The target is acetolactate synthase from Roseobacteraceae, or possibly one domain of it. Its binding site combines β-strands with neighbouring loops and part of a helix.

Target sequence: MSVAVIMPDAGGAFHQNASVQDVPSGQVIELFEVLIDQVGEEVWLRFRFLALGIGRDAFDLSFAQVESDFEHLCNTVALPYMRQYSLETDVISIAMLDRPLEFGASDSEATQYVEAFRVVDGACAWKDLW

Starting 64-residue minibinder: SELRELSRRAAEEMHRRGINSDEEAVELLVARLREAGWEVDLDRVMPYRARGGEFYFDFRARRR

Structure prediction before any mutation:
């Protein structure tokens, strides 16, 4: 069962932040949703980011061009978020979407990238999705 | 789990066949799940691209 968590800034003041975290790729990216989800026997904490630049009608940034951003976001956004809200999880999922899709919705025009991590010694370690 | 293995094999088949559209990928996934006896909620299949350009899917399925 998934539980949707409103983006931390949305409760008081949400805005598109052009000064969003410096990510290795330099793309503009912002967190828009955090979900707790049950995937098989694992609890997943899903961090969903709006990354307009990966859209085919925008800059068409490839997975390879933004690949190093995933670990960066996991360490600099997801881990602090978990500590702030005292969250525990088996898996951290970092997803990039070119548009704000409702989780579970289909859109053949959308571009979505994803990677998963586990916390090892206080840092994000890449996890095979399978 | 059986669903995880079925979806992994479907993703491997997608790459082998050069499938590169989300719609075609979802159609193949659903077909393979149905062949194995699973009913899939078609409105809740989310395709992603992952490391190496591989497809990954979030979906819900029930045994028929």
């Amino acid at each position: 069962m998934s539980v949707a968590v409103i983006m931390p800034d949305a409760g008081g003041a949400f805005h598109q932040n052009a000064s969003v975290q410096d990510v290795p790729s330099g793309q503009v990216i912002e967190l828009f949703e955090v979900l707790i989800d049950q995937v098989g026997e694992e609890v997943w904490l899903r961090f969903r980011f709006l990354a307009l630049g990966i859209g085919r009608d925008a800059f068409d940034l490839s997975f390879a061009q933004v690949e190093s951003d995933f670990e960066h976001l996991c360490n600099t956004v997801a881990l602090p978020y978990m500590r702030q809200y005292s969250l525990e999880t088996d898996v951290i999922s970092i997803a990039m979407l070119d548009r704000p899709l409702e989780f579970g919705a289909s859109d053949s025009e959308a571009t979505q990238y994803v990677e998963a991590f586990r916390v090892v010694d206080g840092a994000c370690a890449w996890k095979d999705l399978w | 789990s059986e669903l995880r293995e079925l979806s992994r094999r479907a993703a491997e088949e997608m790459h082998r066949r050069g499938i590169n559209s989300d719609e075609e990928a979802v159609e193949l996934l659903v077909a393979r799940l149905r062949e194995a006896g699973w009913e899939v909620d078609l409105d809740r299949v989310m395709p992603y691209r992952a490391r190496g350009g591989e497809f990954y899917f979030d979906f819900r399925a029930r045994r028929r």

Each round compares a binder variant with the reference, the best design so far. All structures and outcomes are computed rather than measured in experiments.

## Round 1: S1D and M46Q

Binder Ser1 has no steady target contact, while Met46, in the first strand, rests against target Phe103 and Gly104. Together, S1D and M46Q are predicted to impair binding, and no reliable complex emerges. Polar glutamine may suit the aromatic ring less well than methionine, though this round cannot separate the mutations.

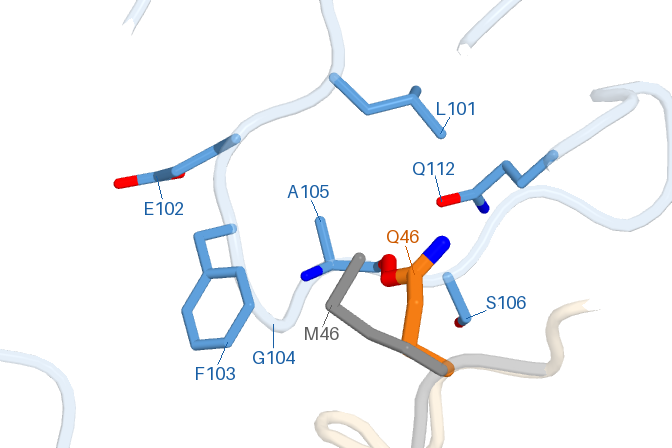
M46Q near target Phe103 and Gly104, with the old side chain gray, the new one orange and target residues blue. Here and below, any dashes link polar atoms that lie close in one sampled model; the text counts only contacts that most of the models share.

## Round 2: D22N

D22N removes the charge from a second-helix aspartate that grazes target Ala110. Predicted affinity falls. The variant's placement is uncertain, so contacts offer no explanation.

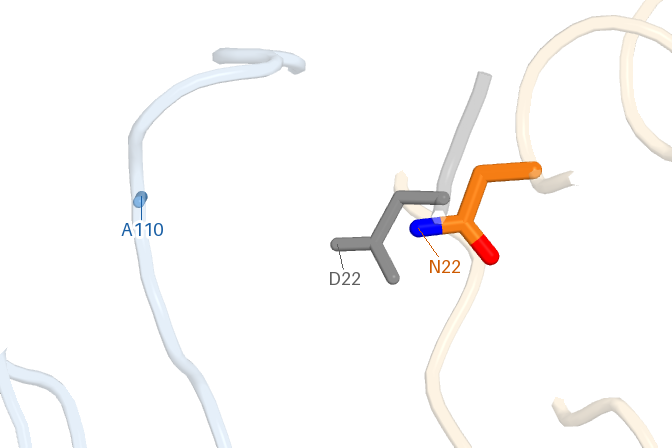
D22N beside target Ala110.

## Round 3: R49I

Binder Arg49 pairs its backbone with those of target Gln112 and Val114 and lies against target Tyr113. R49I is predicted to impair binding, leaving no well-defined complex. Isoleucine can still form backbone hydrogen bonds, so its short, branched side chain may be a poorer partner for the tyrosine.

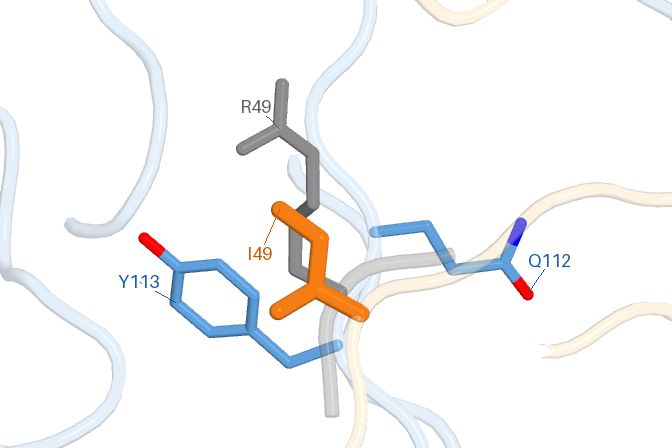
R49I with target Gln112 and Tyr113.

## Round 4: L42P

L42P replaces a loop leucine that only brushes target Ser106. Predicted affinity rises sharply, and the variant becomes the reference. Proline touches that serine just as lightly, so its contacts do not explain the gain. Its ring restricts backbone rotation and may hold the loop before the first strand in a favorable shape.

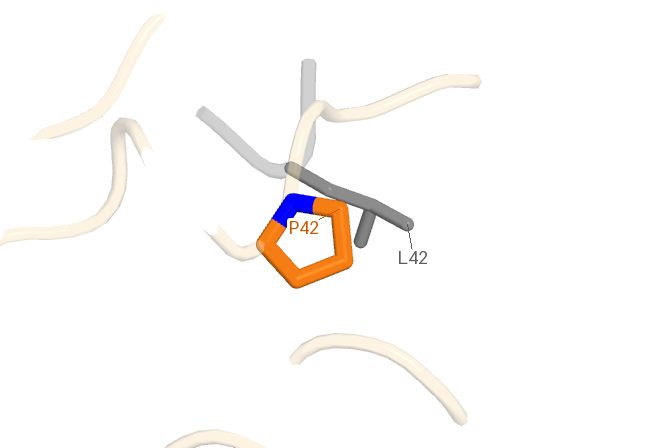
L42P, with no target residue near enough to be drawn.

## Round 5: R4V and R44S

Binder Arg4 lies against target Trp130, near the like charge of target Lys127. Binder Arg44 contacts target Gly104 and hydrogen-bonds to its backbone. With R4V and R44S, predicted affinity falls. Valine only skims the tryptophan and serine the glycine, while binder Arg60 loses contact with target Met1. Either replacement may simply be too short.

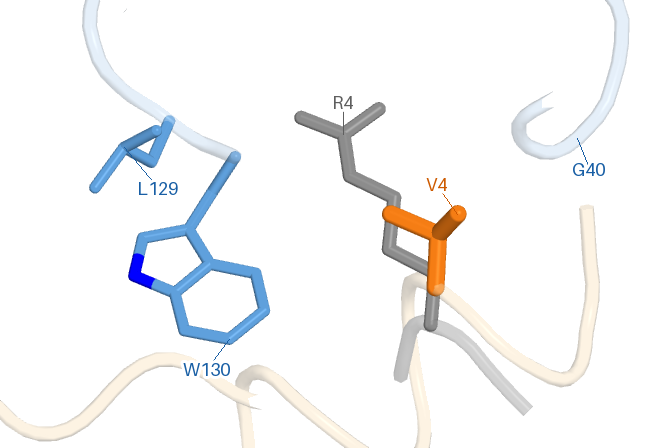
R4V near target Leu129 and Trp130.

## Round 6: V45Y and R51M

Binder Val45 lightly touches target Gly104 and Ser106. Binder Arg51 nestles against target Phe63, Glu115 and Trp126, forms salt bridges with target Glu67 and Glu115, and makes a backbone hydrogen bond to the latter. V45Y with R51M is predicted to impair binding severely, and no dependable pose remains. Methionine cannot form salt bridges, but crowding by tyrosine could also contribute.

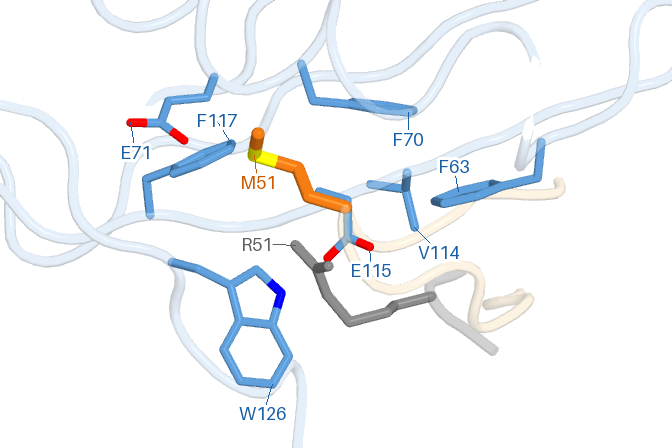
R51M laid onto the reference pose, near target Phe63, Glu115 and Trp126.

## Round 7: R51P and Y56I

R51P replaces the same arginine, and Y56I removes a second-strand ring that meets target Val114, Leu129 and Trp130. Predicted affinity falls steeply, with no convincing complex. Proline lacks both the charge and a backbone NH and tends to disrupt strands, while isoleucine covers less surface than tyrosine. Either could account for the loss.

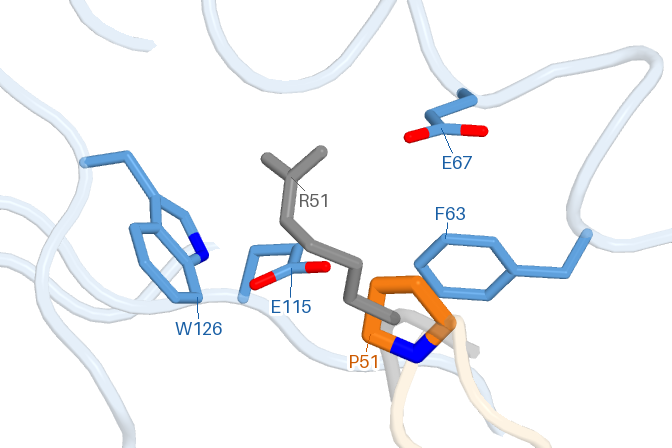
R51P laid onto the reference pose, among target Phe63, Glu67, Glu115 and Trp126.

## Round 8: S7F and R8M

Ser7 and Arg8, in the binder's first helix, both lean on target Trp130. The pair S7F and R8M is predicted to impair binding greatly, and the binder cannot be placed reliably. Phenylalanine may crowd the tryptophan, or methionine may forfeit the attraction between a cation and an aromatic ring.

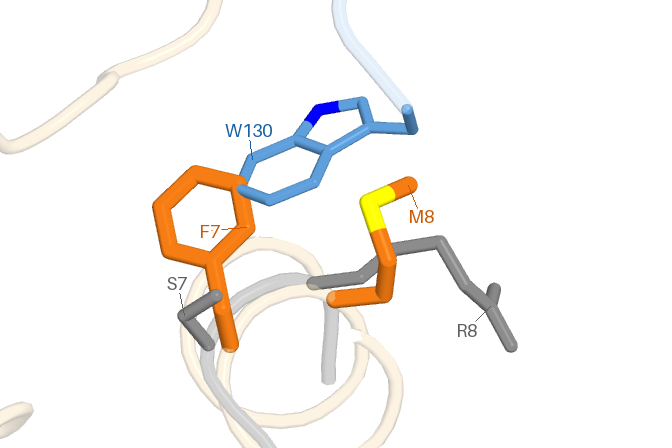
S7F and R8M laid onto the reference pose, beside target Trp130.

## Round 9: L3Y and N20D

L3Y and N20D alter a first-helix and a loop position, neither in steady contact with the target. Predicted affinity rises, and both join L42P in the reference. The new residues also lack steady contacts, but binder Arg4 trades target Trp130 for target Val39 and leaves the vicinity of target Lys127. Reduced charge repulsion may help, although neither mutation can be credited alone.

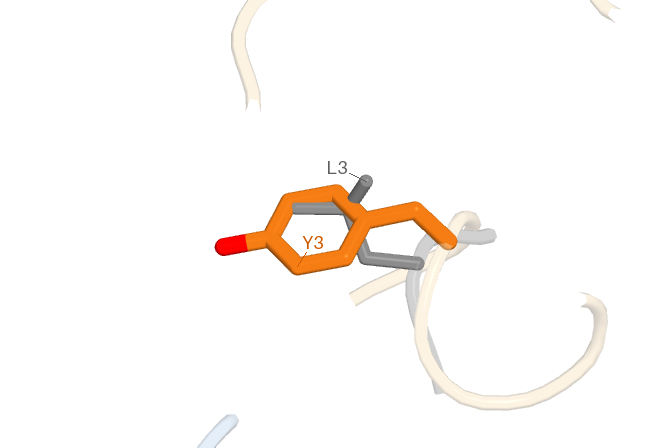
L3Y, with no target residue near enough to be drawn.

## Round 10: D22W and R49H

Binder Asp22 grazes target Arg56 and Ala110, while binder Arg49 runs along target Gln112, Tyr113 and Val114. D22W with R49H brings a large fall in predicted affinity and an unresolved pose. Histidine may fit poorly where isoleucine did too, but the bulky tryptophan is also a plausible cause.

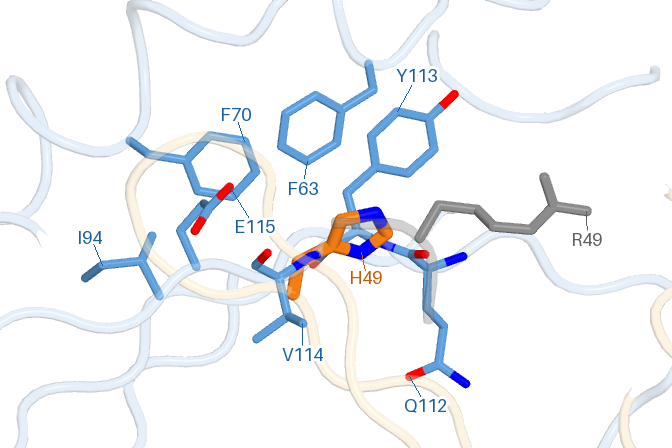
R49H laid onto the reference pose, along target Gln112, Tyr113 and Val114.

## Round 11: R44L

R44L replaces the loop arginine that touches target Gly104 and hydrogen-bonds to its backbone. The mutation is predicted to impair binding severely, and no trustworthy complex results. Leucine's side chain cannot donate a hydrogen bond, which suggests that this position needs polarity as well as reach.

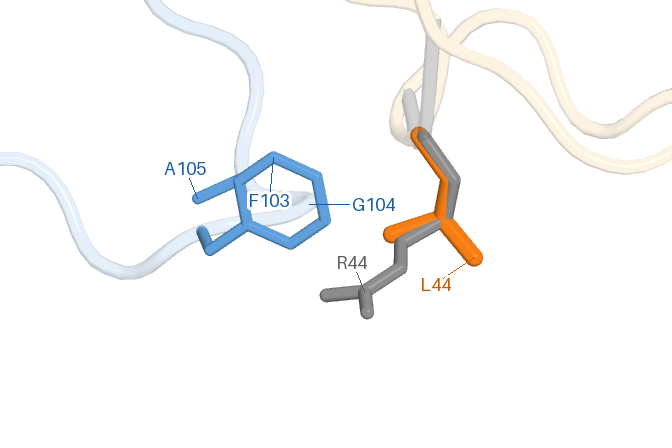
R44L laid onto the reference pose, near target Phe103, Gly104 and Ala105.

## Round 12: R60N

Binder Arg60, in a loop, forms a salt bridge with target Asp37. With R60N, predicted affinity falls sharply and the pose becomes uncertain. Asparagine is short and neutral, so loss of the charge pair is the likely cause.

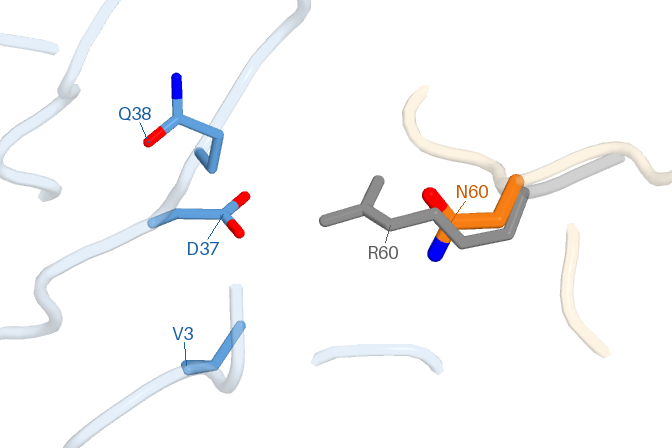
R60N laid onto the reference pose, near target Asp37 and Gln38.

## Round 13: E23K

E23K reverses the charge of a second-helix glutamate resting on target Ser108. Predicted affinity is essentially unchanged, and the reference is kept. Lysine makes no steady target contact, suggesting that the original one contributes little.

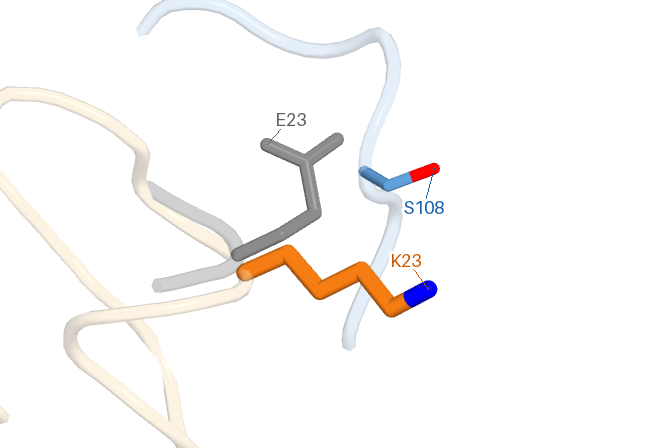
E23K beside target Ser108.

## Round 14: M46Q

M46Q, now on its own, replaces the methionine lying against target Phe103 and Gly104. Predicted affinity falls steeply, and no clear pose is found. The two side chains are similar in length, so the loss points to a need for nonpolar packing on the phenylalanine.

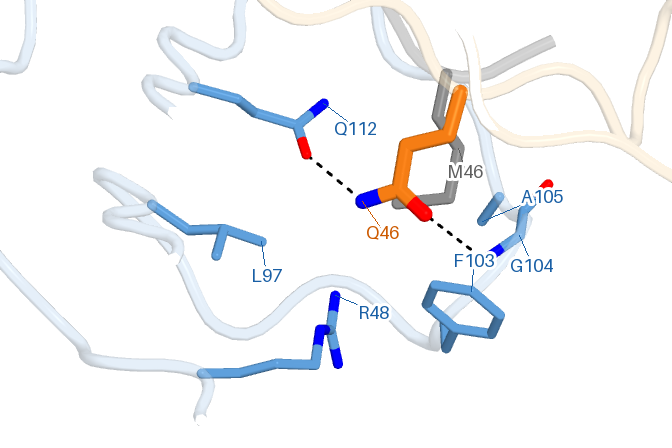
M46Q near target Leu97, Phe103 and Gly104.

## Round 15: R4F

In the current reference, binder Arg4 touches target Val39 and hydrogen-bonds to the backbone of target Leu129. R4F is predicted to impair binding greatly, leaving no reliable placement. Despite the hydrophobic neighbours, a rigid ring probably cannot substitute for a long, flexible side chain with a polar tip.

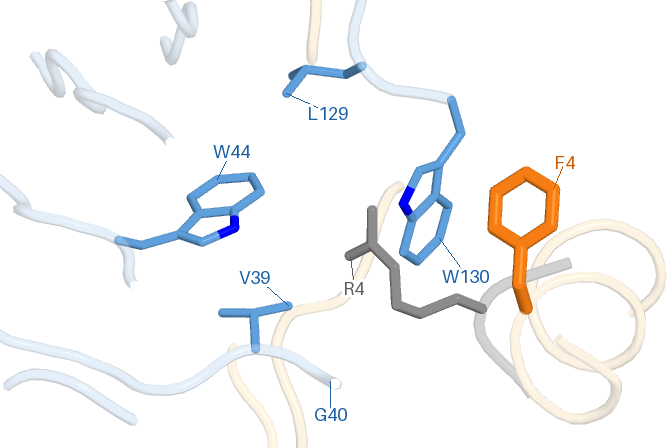
R4F near target Val39, Leu129 and Trp130.

## Round 16: D22N

Binder Asp22 makes only glancing contact with target Arg56 and Ala110. On this background, D22N is predicted to improve binding and enters the reference. Asparagine rests on target Ser108 and hydrogen-bonds to the backbones of target Ser108 and Ala110. Binder Arg44 gains a hydrogen bond to the backbone of target Phe103, and the backbone of binder Val45 gains one to target Ser106.

Unlike aspartate, asparagine can donate hydrogen bonds to backbone carbonyls. Yet the same mutation lowers predicted affinity in round 2, so its benefit seems to depend on one or more of the mutations adopted since.

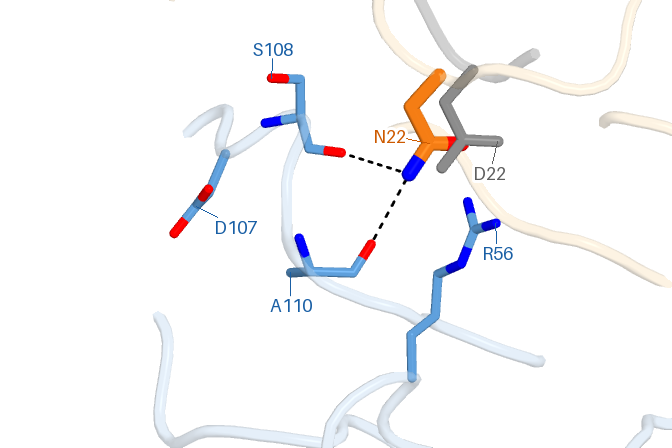
D22N near target Arg56, Ser108 and Ala110.

## Round 17: R60K

Binder Arg60 now forms a salt bridge with target Asp37 and a hydrogen bond to the backbone of target Gln38. R60K leaves predicted affinity about level and is not carried forward. Lysine keeps both interactions, and binder Arg51 gains contact with target Phe63. Set beside R60N, this suggests that either long cation serves.

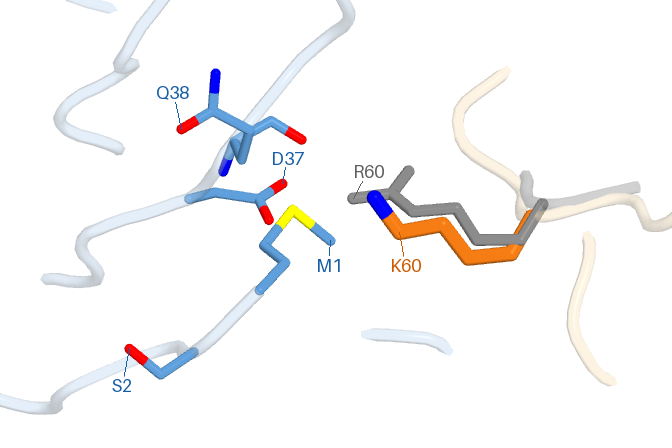
R60K with target Asp37 and Gln38.

## Round 18: R44S and M46E

Binder Arg44 hydrogen-bonds to the backbone of target Phe103 and Gly104, the residues against which binder Met46 sits. Combining R44S and M46E causes a large fall in predicted affinity, with no credible complex. Serine probably lacks the reach and glutamate puts a charge against an aromatic ring, but their shares are unknown.

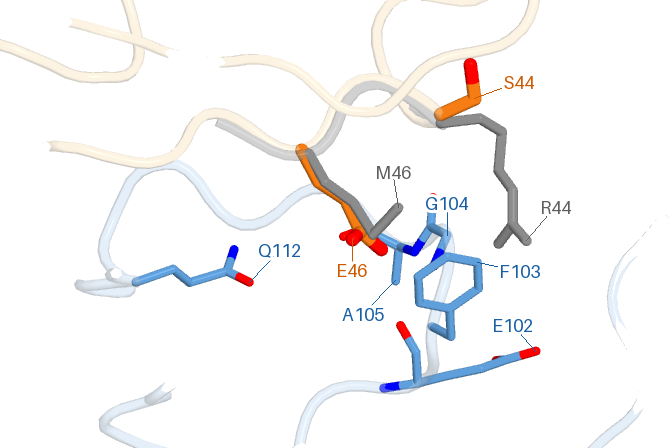
R44S and M46E laid onto the reference pose, near target Glu102, Phe103 and Gly104.

## What the target wants

The best design comes from round 16 and carries L3Y, N20D, D22N and L42P. Its interface is modelled with confidence, and its predicted binding is far better than that of the start.

Final sequence: SEYRELSRRAAEEMHRRGIDSNEEAVELLVARLREAGWEVDPDRVMPYRARGGEFYFDFRARRR

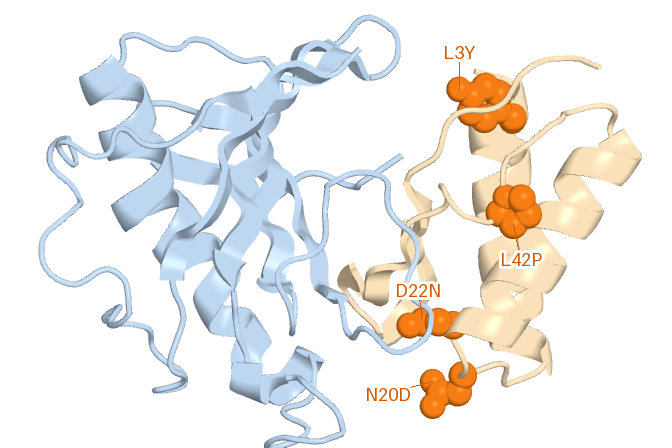
The final complex, with the target pale blue, the binder pale orange and side chains that differ from the start as orange spheres.

The predictions favor a binder strand that pairs with target Gln112 and Val114 through Arg49, supported by binder Tyr48, with binder Arg51 meeting target Glu115 and Trp126. At target Phe103 and Gly104, they favor nonpolar methionine at binder position 46 and a long hydrogen-bond donor, arginine, at 44. Proline is preferred at binder position 42 and, with the other adopted mutations present, asparagine at 22.

Around this core, the favored binder keeps Arg4 for the backbone of target Leu129, and Arg8 and Tyr56 against target Trp130. It pairs its Asp58 with target Arg46 and offers arginine or lysine at 60 to target Asp37. The predictions disfavor hydrophobic replacements for binder arginines 4, 44 and 49, a polar residue at 46, and a short neutral one at 60. Keeping binder positions 7, 8, 51 and 56 also appears favorable, though that evidence comes only from paired mutations.